Side-chain substitutions in a minibinder against ribosomal protein bS16

The target was small ribosomal subunit protein bS16 from Bdellovibrionales.

Target sequence: MVVIRLARVGKKHDPKYRITVADSRKYVTGKFIEVLGTYIPTPMGKEQKVTVNAEKAKAWLTKGAQPSDTVRHVLKLAGIEVKPSLRQLRGPKKKPKHVHVPVAPKA

Starting minibinder sequence: SRAYRRLLRLRGRAMMYHNAVYREFMRIQRSPEGDTPRGRRRIDRLVEVMIELLALILEMTRLLNAPEPVRMRDVDAFQREFDRLKRYAQ

Backbone model:
């Protein structure tokens, strides 16, 4: 089964996480198929808290890759729609305000 | 409405708790404890809690800004998830 999960990287003093596509039977820190992005809890300088390749993430989701609960939330923070759990859309006249937690790259 | 005010207060508590979790995360990762296997697992857990808290806060904010009235059943669901995250953080 192909999953999308957070894999810890970074130094002892500076934890960082990669959003990885991998076989669920492999260790989290082991072999993986692809990196979709990063989550940095304490970004410094020009670092972004969340970075995600939206095209690759959507492609893997379409192929049936299963995101962990935490990955679902990271993708939501990045502004990527994942699984409608309770989409109370008011039809085409209303657009929900987009997430402003993740900043557009050119900002 | 009472549901709206309750949701507003819940979001405030979630924001305060996120900041408390962030401070604990910063304390551990800057200390020798963060270099131990137990400390590393603690760091990872707190990071997951922070991610989920931010996502929860985002959803609560969306509902607070929506034109529809806030429903008490939604506030109850947010409360249960917040309580679960607090237990998980320990």

All structures and binding outcomes described here were computed predictions, and none was measured experimentally.

Step 1. Q29→R, in the binder's first helix, was predicted to destabilize the complex greatly relative to the starting design, which served as the initial reference. Glutamine had rested against target P15, whereas the arginine variant could not be placed reliably on the target. A longer, positively charged side chain may have been unsuitable near target K12 and H13. The substitution was dropped.

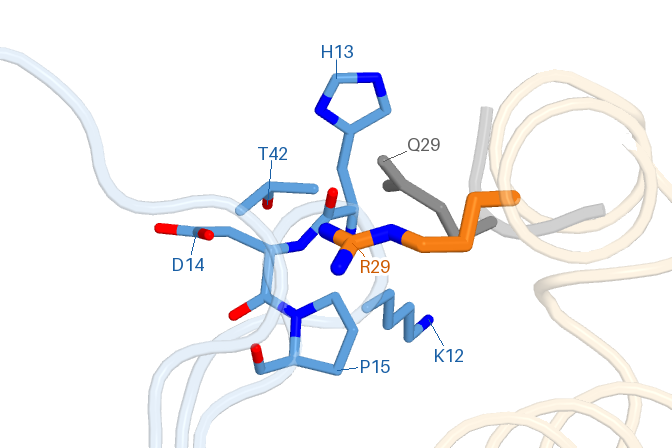
Q29→R overlaid on the reference pose, with the old side chain in gray, the new one in orange and target residues, including K12, H13 and P15, in blue. The close-ups each come from a single predicted structure, whose polar contacts are dashed; the text goes by what most predictions agree on, which may be fewer bonds.

Step 2. I51→F, in the second helix, gave a much poorer predicted binder and was not retained. Isoleucine had fitted between Y39, on a target strand, and the target's helical residues T70, H73 and V74. With phenylalanine, no dependable binding arrangement emerged. The side chain remained hydrophobic, so the shape of the rigid ring was the likelier difficulty.

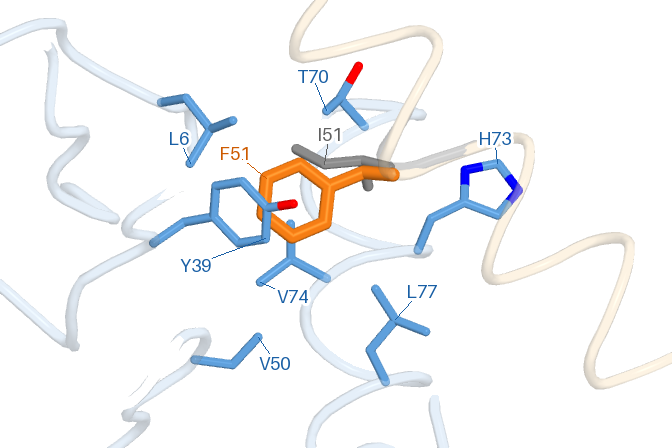
I51→F superimposed on the reference pose, among target Y39, T70, H73 and V74.

Step 3. With A55→L, one turn further along that helix, the modelled interaction became far weaker. The alanine methyl group had lain against target H73, and the variant's position on the target was uncertain. Alanine often allows helices to approach closely, and leucine may have held them apart. The reference kept A55.

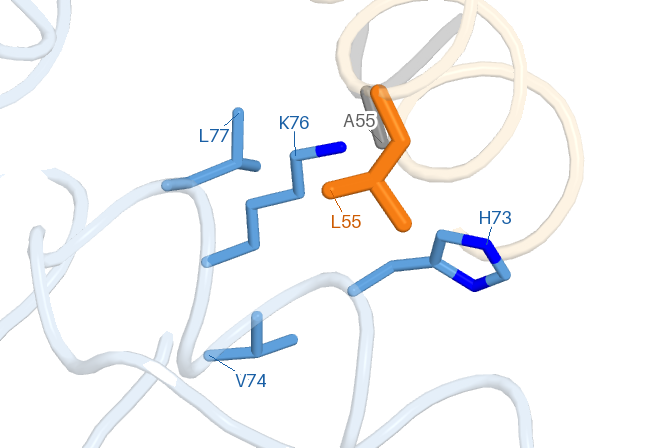
A55→L placed on the reference pose, beside target H73, V74, K76 and L77.

Step 4. I43→F, earlier in the second helix, was predicted to diminish binding sharply and was discarded. Isoleucine had made a nonpolar contact with target P15. Aromatic rings can stack favorably on proline, but this variant yielded no trustworthy complex, so the contacts could not show what went amiss.

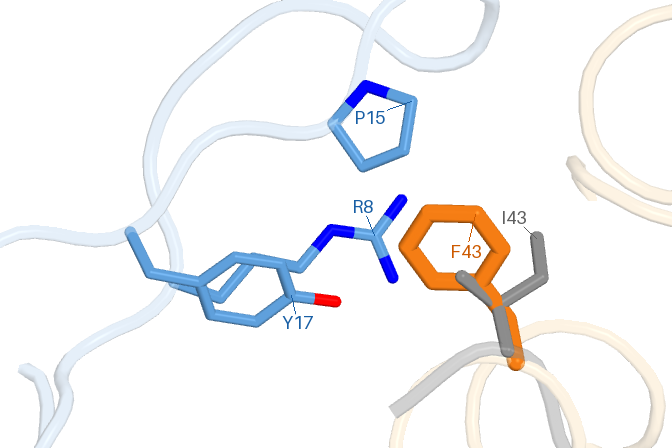
I43→F overlaid on the reference pose, near target R8, P15 and Y17.

Step 5. A55→M was predicted to be highly damaging, and the reference was unchanged. The contact between alanine and target H73 gave way to a poorly defined complex. Methionine is unbranched and more adaptable than leucine, yet it fared similarly, suggesting that this site lacked room even for a flexible large side chain.

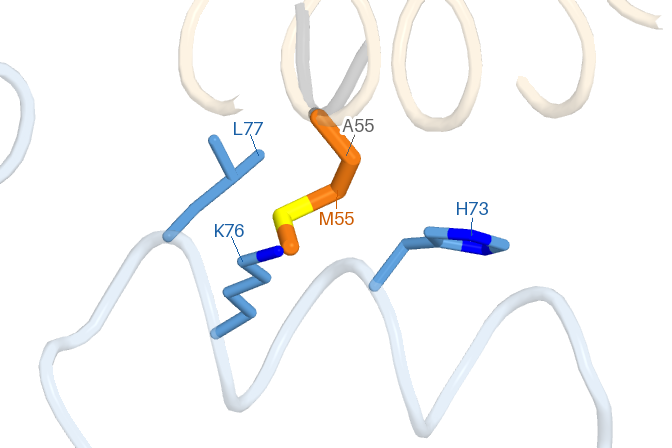
A55→M superimposed on the reference pose, with target H73, K76 and L77.

Step 6. The modelled interaction weakened greatly with I51→Y, which was set aside. No credible arrangement replaced the packing of isoleucine against target Y39, T70, H73 and V74. Tyrosine offered a hydroxyl group that could in principle bond to threonine or histidine, but the result resembled that for phenylalanine, again pointing to a poor fit for aromatic rings.

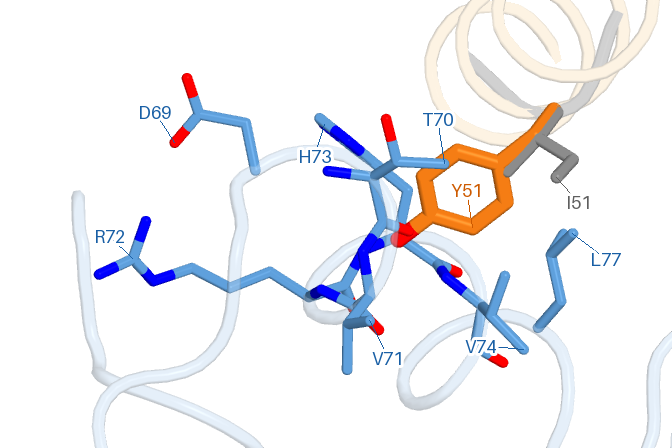
I51→Y placed on the reference pose, near target T70, H73, V74 and L77.

Step 7. L54→I, in the second helix, produced a far poorer predicted binder. Leucine had made a hydrophobic contact with target L77, while the placement of the isoleucine variant was unresolved. Because the two residues are isomers, size was an unlikely cause. Branching next to the backbone may have altered the packing or made the helix less favorable. L54 was retained.

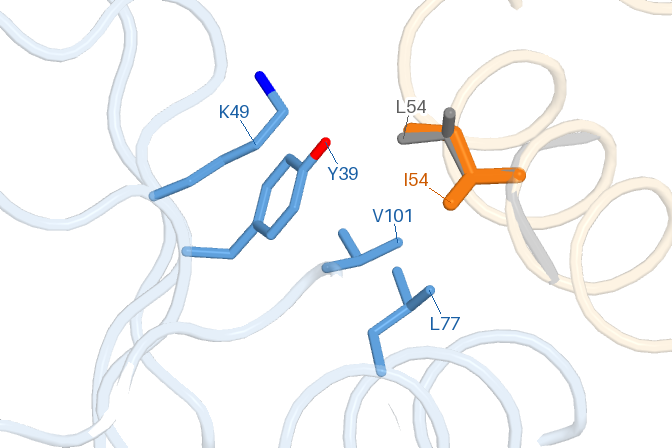
L54→I overlaid on the reference pose, with target Y39, K49, L77 and V101.

Step 8. E52→D, also in the second helix, was predicted to destabilize the complex severely and was not adopted. Glutamate had formed a hydrogen bond with target T70 and leaned against H73, but the variant had no reliable docking geometry. Aspartate preserved the negative charge on a shorter side chain, which may have forfeited those contacts while leaving an acidic group near target D69.

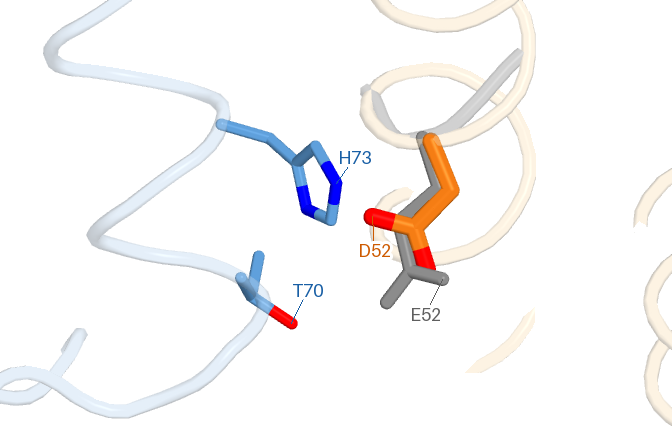
E52→D superimposed on the reference pose, beside target T70 and H73.

Step 9. A large loss of binding was predicted for I51→V, so isoleucine stayed. Its contacts with target Y39, T70, H73 and V74 had no dependable counterpart in the variant. Valine retains the branching of isoleucine but is one carbon smaller, and may have left the site underfilled. Together with the aromatic substitutions, this implied a narrow tolerance for size and shape.

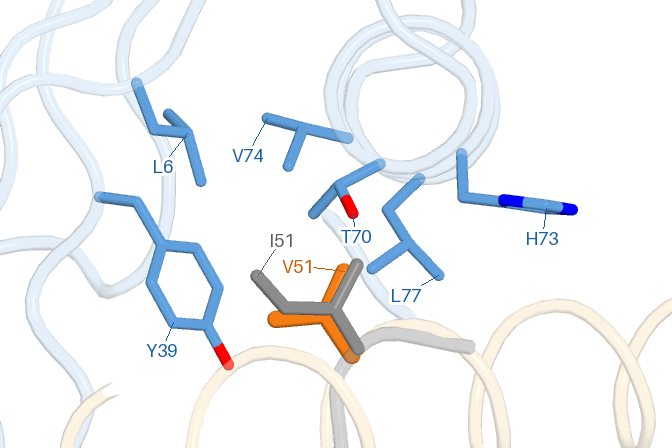
I51→V placed on the reference pose, among target L6, Y39, T70, H73 and V74.

Step 10. D44→E, in the second helix, was predicted to be very damaging. Aspartate had formed a salt bridge with target R8 and had both hydrogen-bonded to and packed against target Y17. The glutamate variant could not be positioned with any certainty. Since the charge was conserved, the extra methylene group probably disturbed the geometry needed to engage both strand residues. The starting design remained the reference.

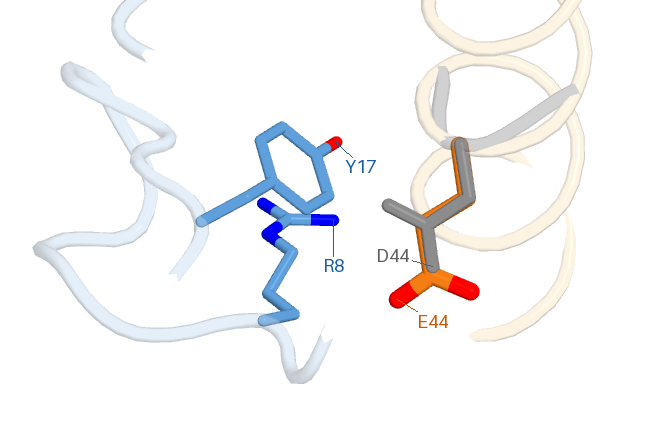
D44→E overlaid on the reference pose, with target R8 and Y17.

Step 11. E52→K was predicted to boost binding greatly, and the variant became the reference. Lysine gave up glutamate's hydrogen bond to target T70, maintained contact with H73 and formed a salt bridge with D69. The binder also shifted, so that its E48 hydrogen-bonded to target T70 and its I43 left target P15. Replacing a negative charge near D69 with a positive one plausibly turned repulsion into attraction, although the rearrangement may also have contributed.

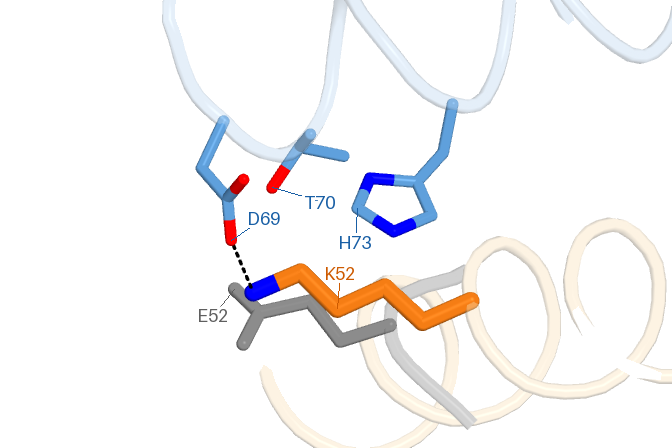
E52→K shown with target D69, T70 and H73.

Step 12. V47→L, in the second helix, made a much poorer predicted binder than the new reference and was rejected. Valine had touched target Y17, Y39 and P41, of which leucine kept only the tyrosines. The binder moved and its Q29 gained a hydrogen bond to target R8, but D44 lost its bonds to target R8 and Y17, and F25 parted from target T42. The larger side chain appeared to have displaced the binder at the expense of neighboring interactions.

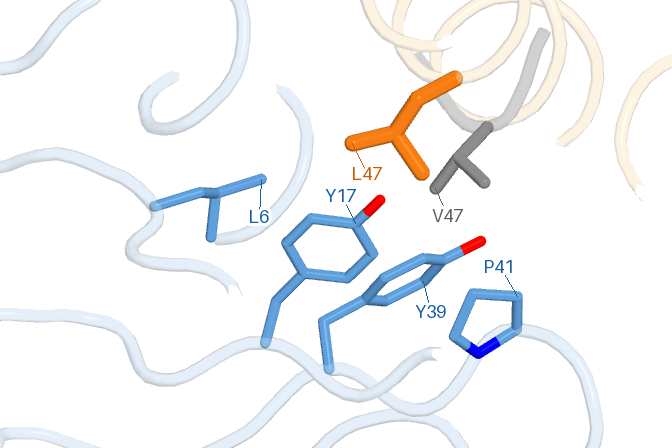
V47→L among target L6, Y17, Y39 and P41.

Step 13. With L54→Q, the modelled interaction grew much weaker, and the reference stood. Leucine had lain against target K49 and L77 in this background, whereas glutamine gave no well-defined complex. A polar amide was presumably a poor partner for L77 and the hydrocarbon portion of K49. Taken with L54→I, this suggested that both hydrophobicity and shape mattered here.

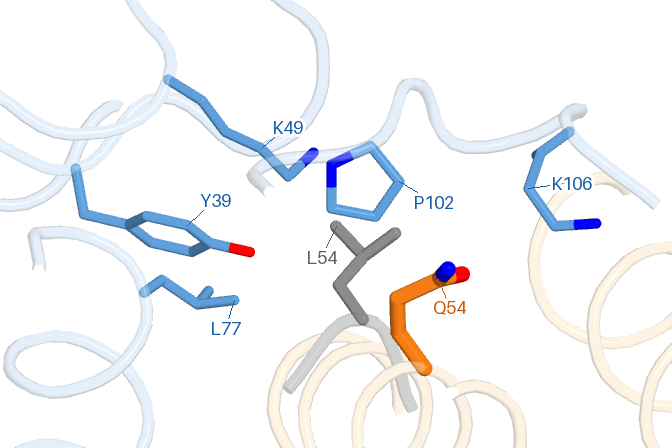
L54→Q with nearby target residues, including Y39, K49 and L77.

Step 14. E59→D, further along the second helix, was predicted to be advantageous and joined E52→K in the reference. Glutamate had made no persistent contact with the target, but aspartate lay against target K76 and formed a salt bridge with it. The shorter, less mobile side chain may have held its carboxylate in a better position to meet the lysine.

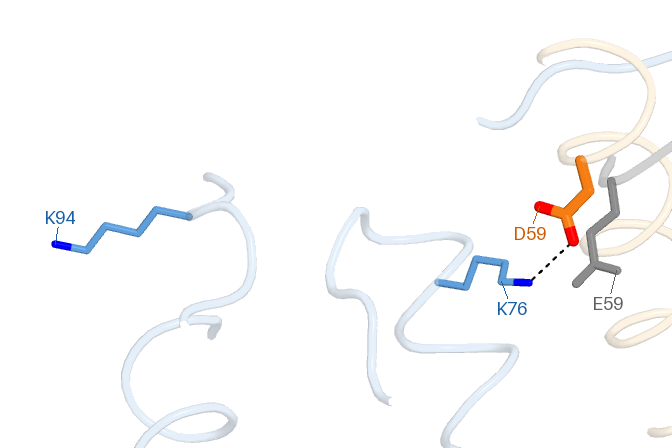
E59→D shown with target K76 and K94.

Step 15. Q29→N left predicted binding essentially unchanged and was not carried forward. In the reference, Q29 touched target H13 and P15 and hydrogen-bonded to H13 through its own backbone. Asparagine preserved the H13 interactions and added a bond to that residue's backbone, but lost P15. Elsewhere, the backbone of binder R40 gained a hydrogen bond to target R8, while binder M26 separated from target T42. These gains and losses apparently balanced.

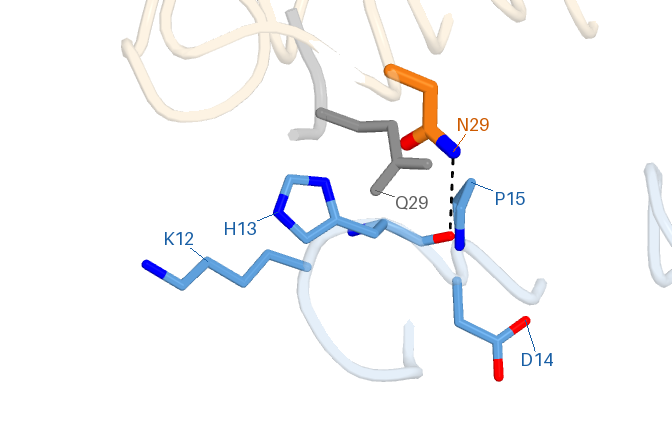
Q29→N beside target K12, H13, D14 and P15.

Step 16. K52→S was predicted to be tolerated, with no clear gain or loss, so the reference kept lysine. Serine exchanged the salt bridge to target D69 and the packing against D69 and H73 for a hydrogen bond to H73. Binder E48 also lost its bond to target T70. The salt bridge thus seemed replaceable, at least with D59 present, and part of the predicted benefit of E52→K may have come simply from removing the acid.

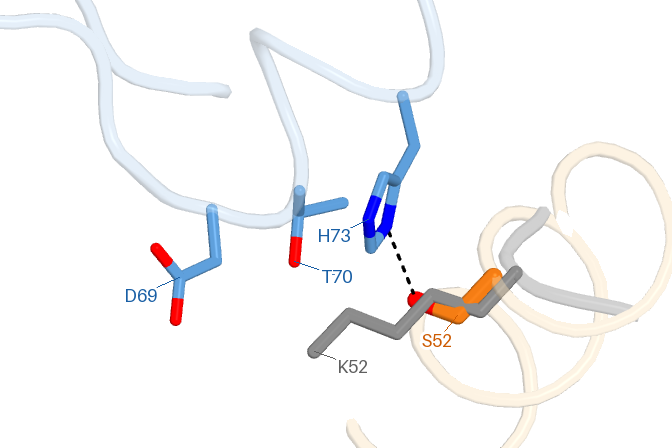
K52→S near target D69, T70 and H73.

Step 17. The modelled interaction was about as strong with Q29→T as in the reference, which was retained. Threonine kept the backbone hydrogen bond to target H13 and the contact with P15, although it no longer packed against H13, and binder F25 lost target T42. A bond made by the backbone requires no particular side chain, which may explain why modestly sized, neutral residues were interchangeable here. Arginine, tested only in the starting design, had added both length and charge.

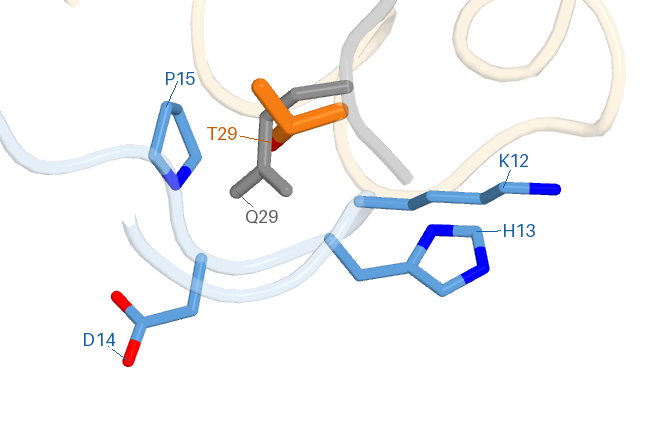
Q29→T alongside target K12, H13, D14 and P15.

Step 18. K52→Q was predicted to diminish binding and was not kept. Glutamine still touched target H73 but lost lysine's interactions with D69. The binder shifted, and its E48 no longer hydrogen-bonded to target T70. Unlike serine, glutamine made no compensating bond to H73, which suggested that this position benefited from a specific polar interaction as well as from the absence of negative charge.

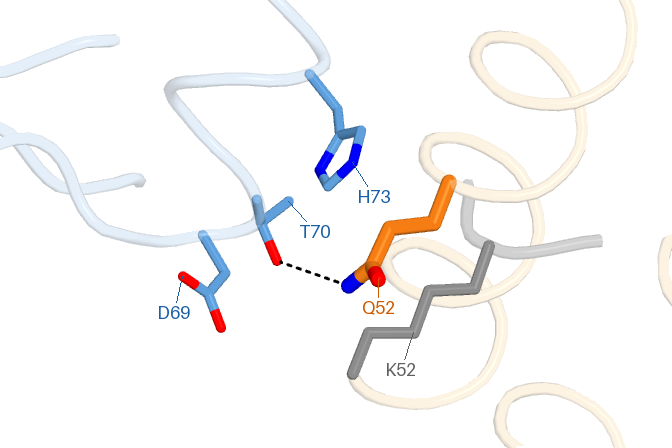
K52→Q shown with target D69, T70 and H73.

The best design overall was the reference established in step 14, E52→K + E59→D. It was a far better predicted binder than the starting design, and its interface was modelled with confidence.

Final sequence: SRAYRRLLRLRGRAMMYHNAVYREFMRIQRSPEGDTPRGRRRIDRLVEVMIKLLALILDMTRLLNAPEPVRMRDVDAFQREFDRLKRYAQ

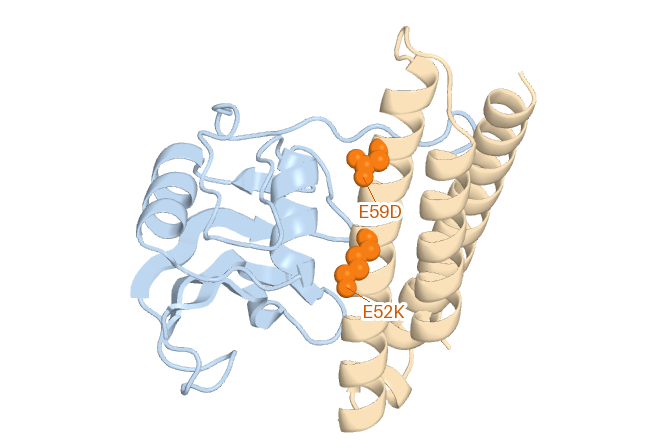
The whole final complex, with the target in pale blue, the binder in pale orange and the side chains from E52→K + E59→D as orange spheres.

The predictions favored a closely fitted nonpolar core on the binder's second helix. V47 met target Y17, Y39 and P41, while I51 sat among target Y39, T70, H73 and V74. Binder I43, L54 and A55 rested on target P15, L77 and H73, respectively. On the first helix, Y22, F25 and M26 covered the area around target T42 but were never varied, and position 29 accepted glutamine, asparagine or threonine beside target H13.

Around this core, the predictions favored polar groups of suitable charge and reach: aspartate at binder position 44 for target R8 and Y17, aspartate at 59 for target K76, and, at 52, either lysine for target D69 or serine for target H73. They argued against an acid or glutamine at 52, glutamate at 44, arginine at 29, phenylalanine at 43, larger side chains at 47 or 55, aromatic residues or valine at 51, and isoleucine or glutamine at 54. Even conservative core substitutions were predicted to be costly, and the computed gains came from the charged positions beside the core.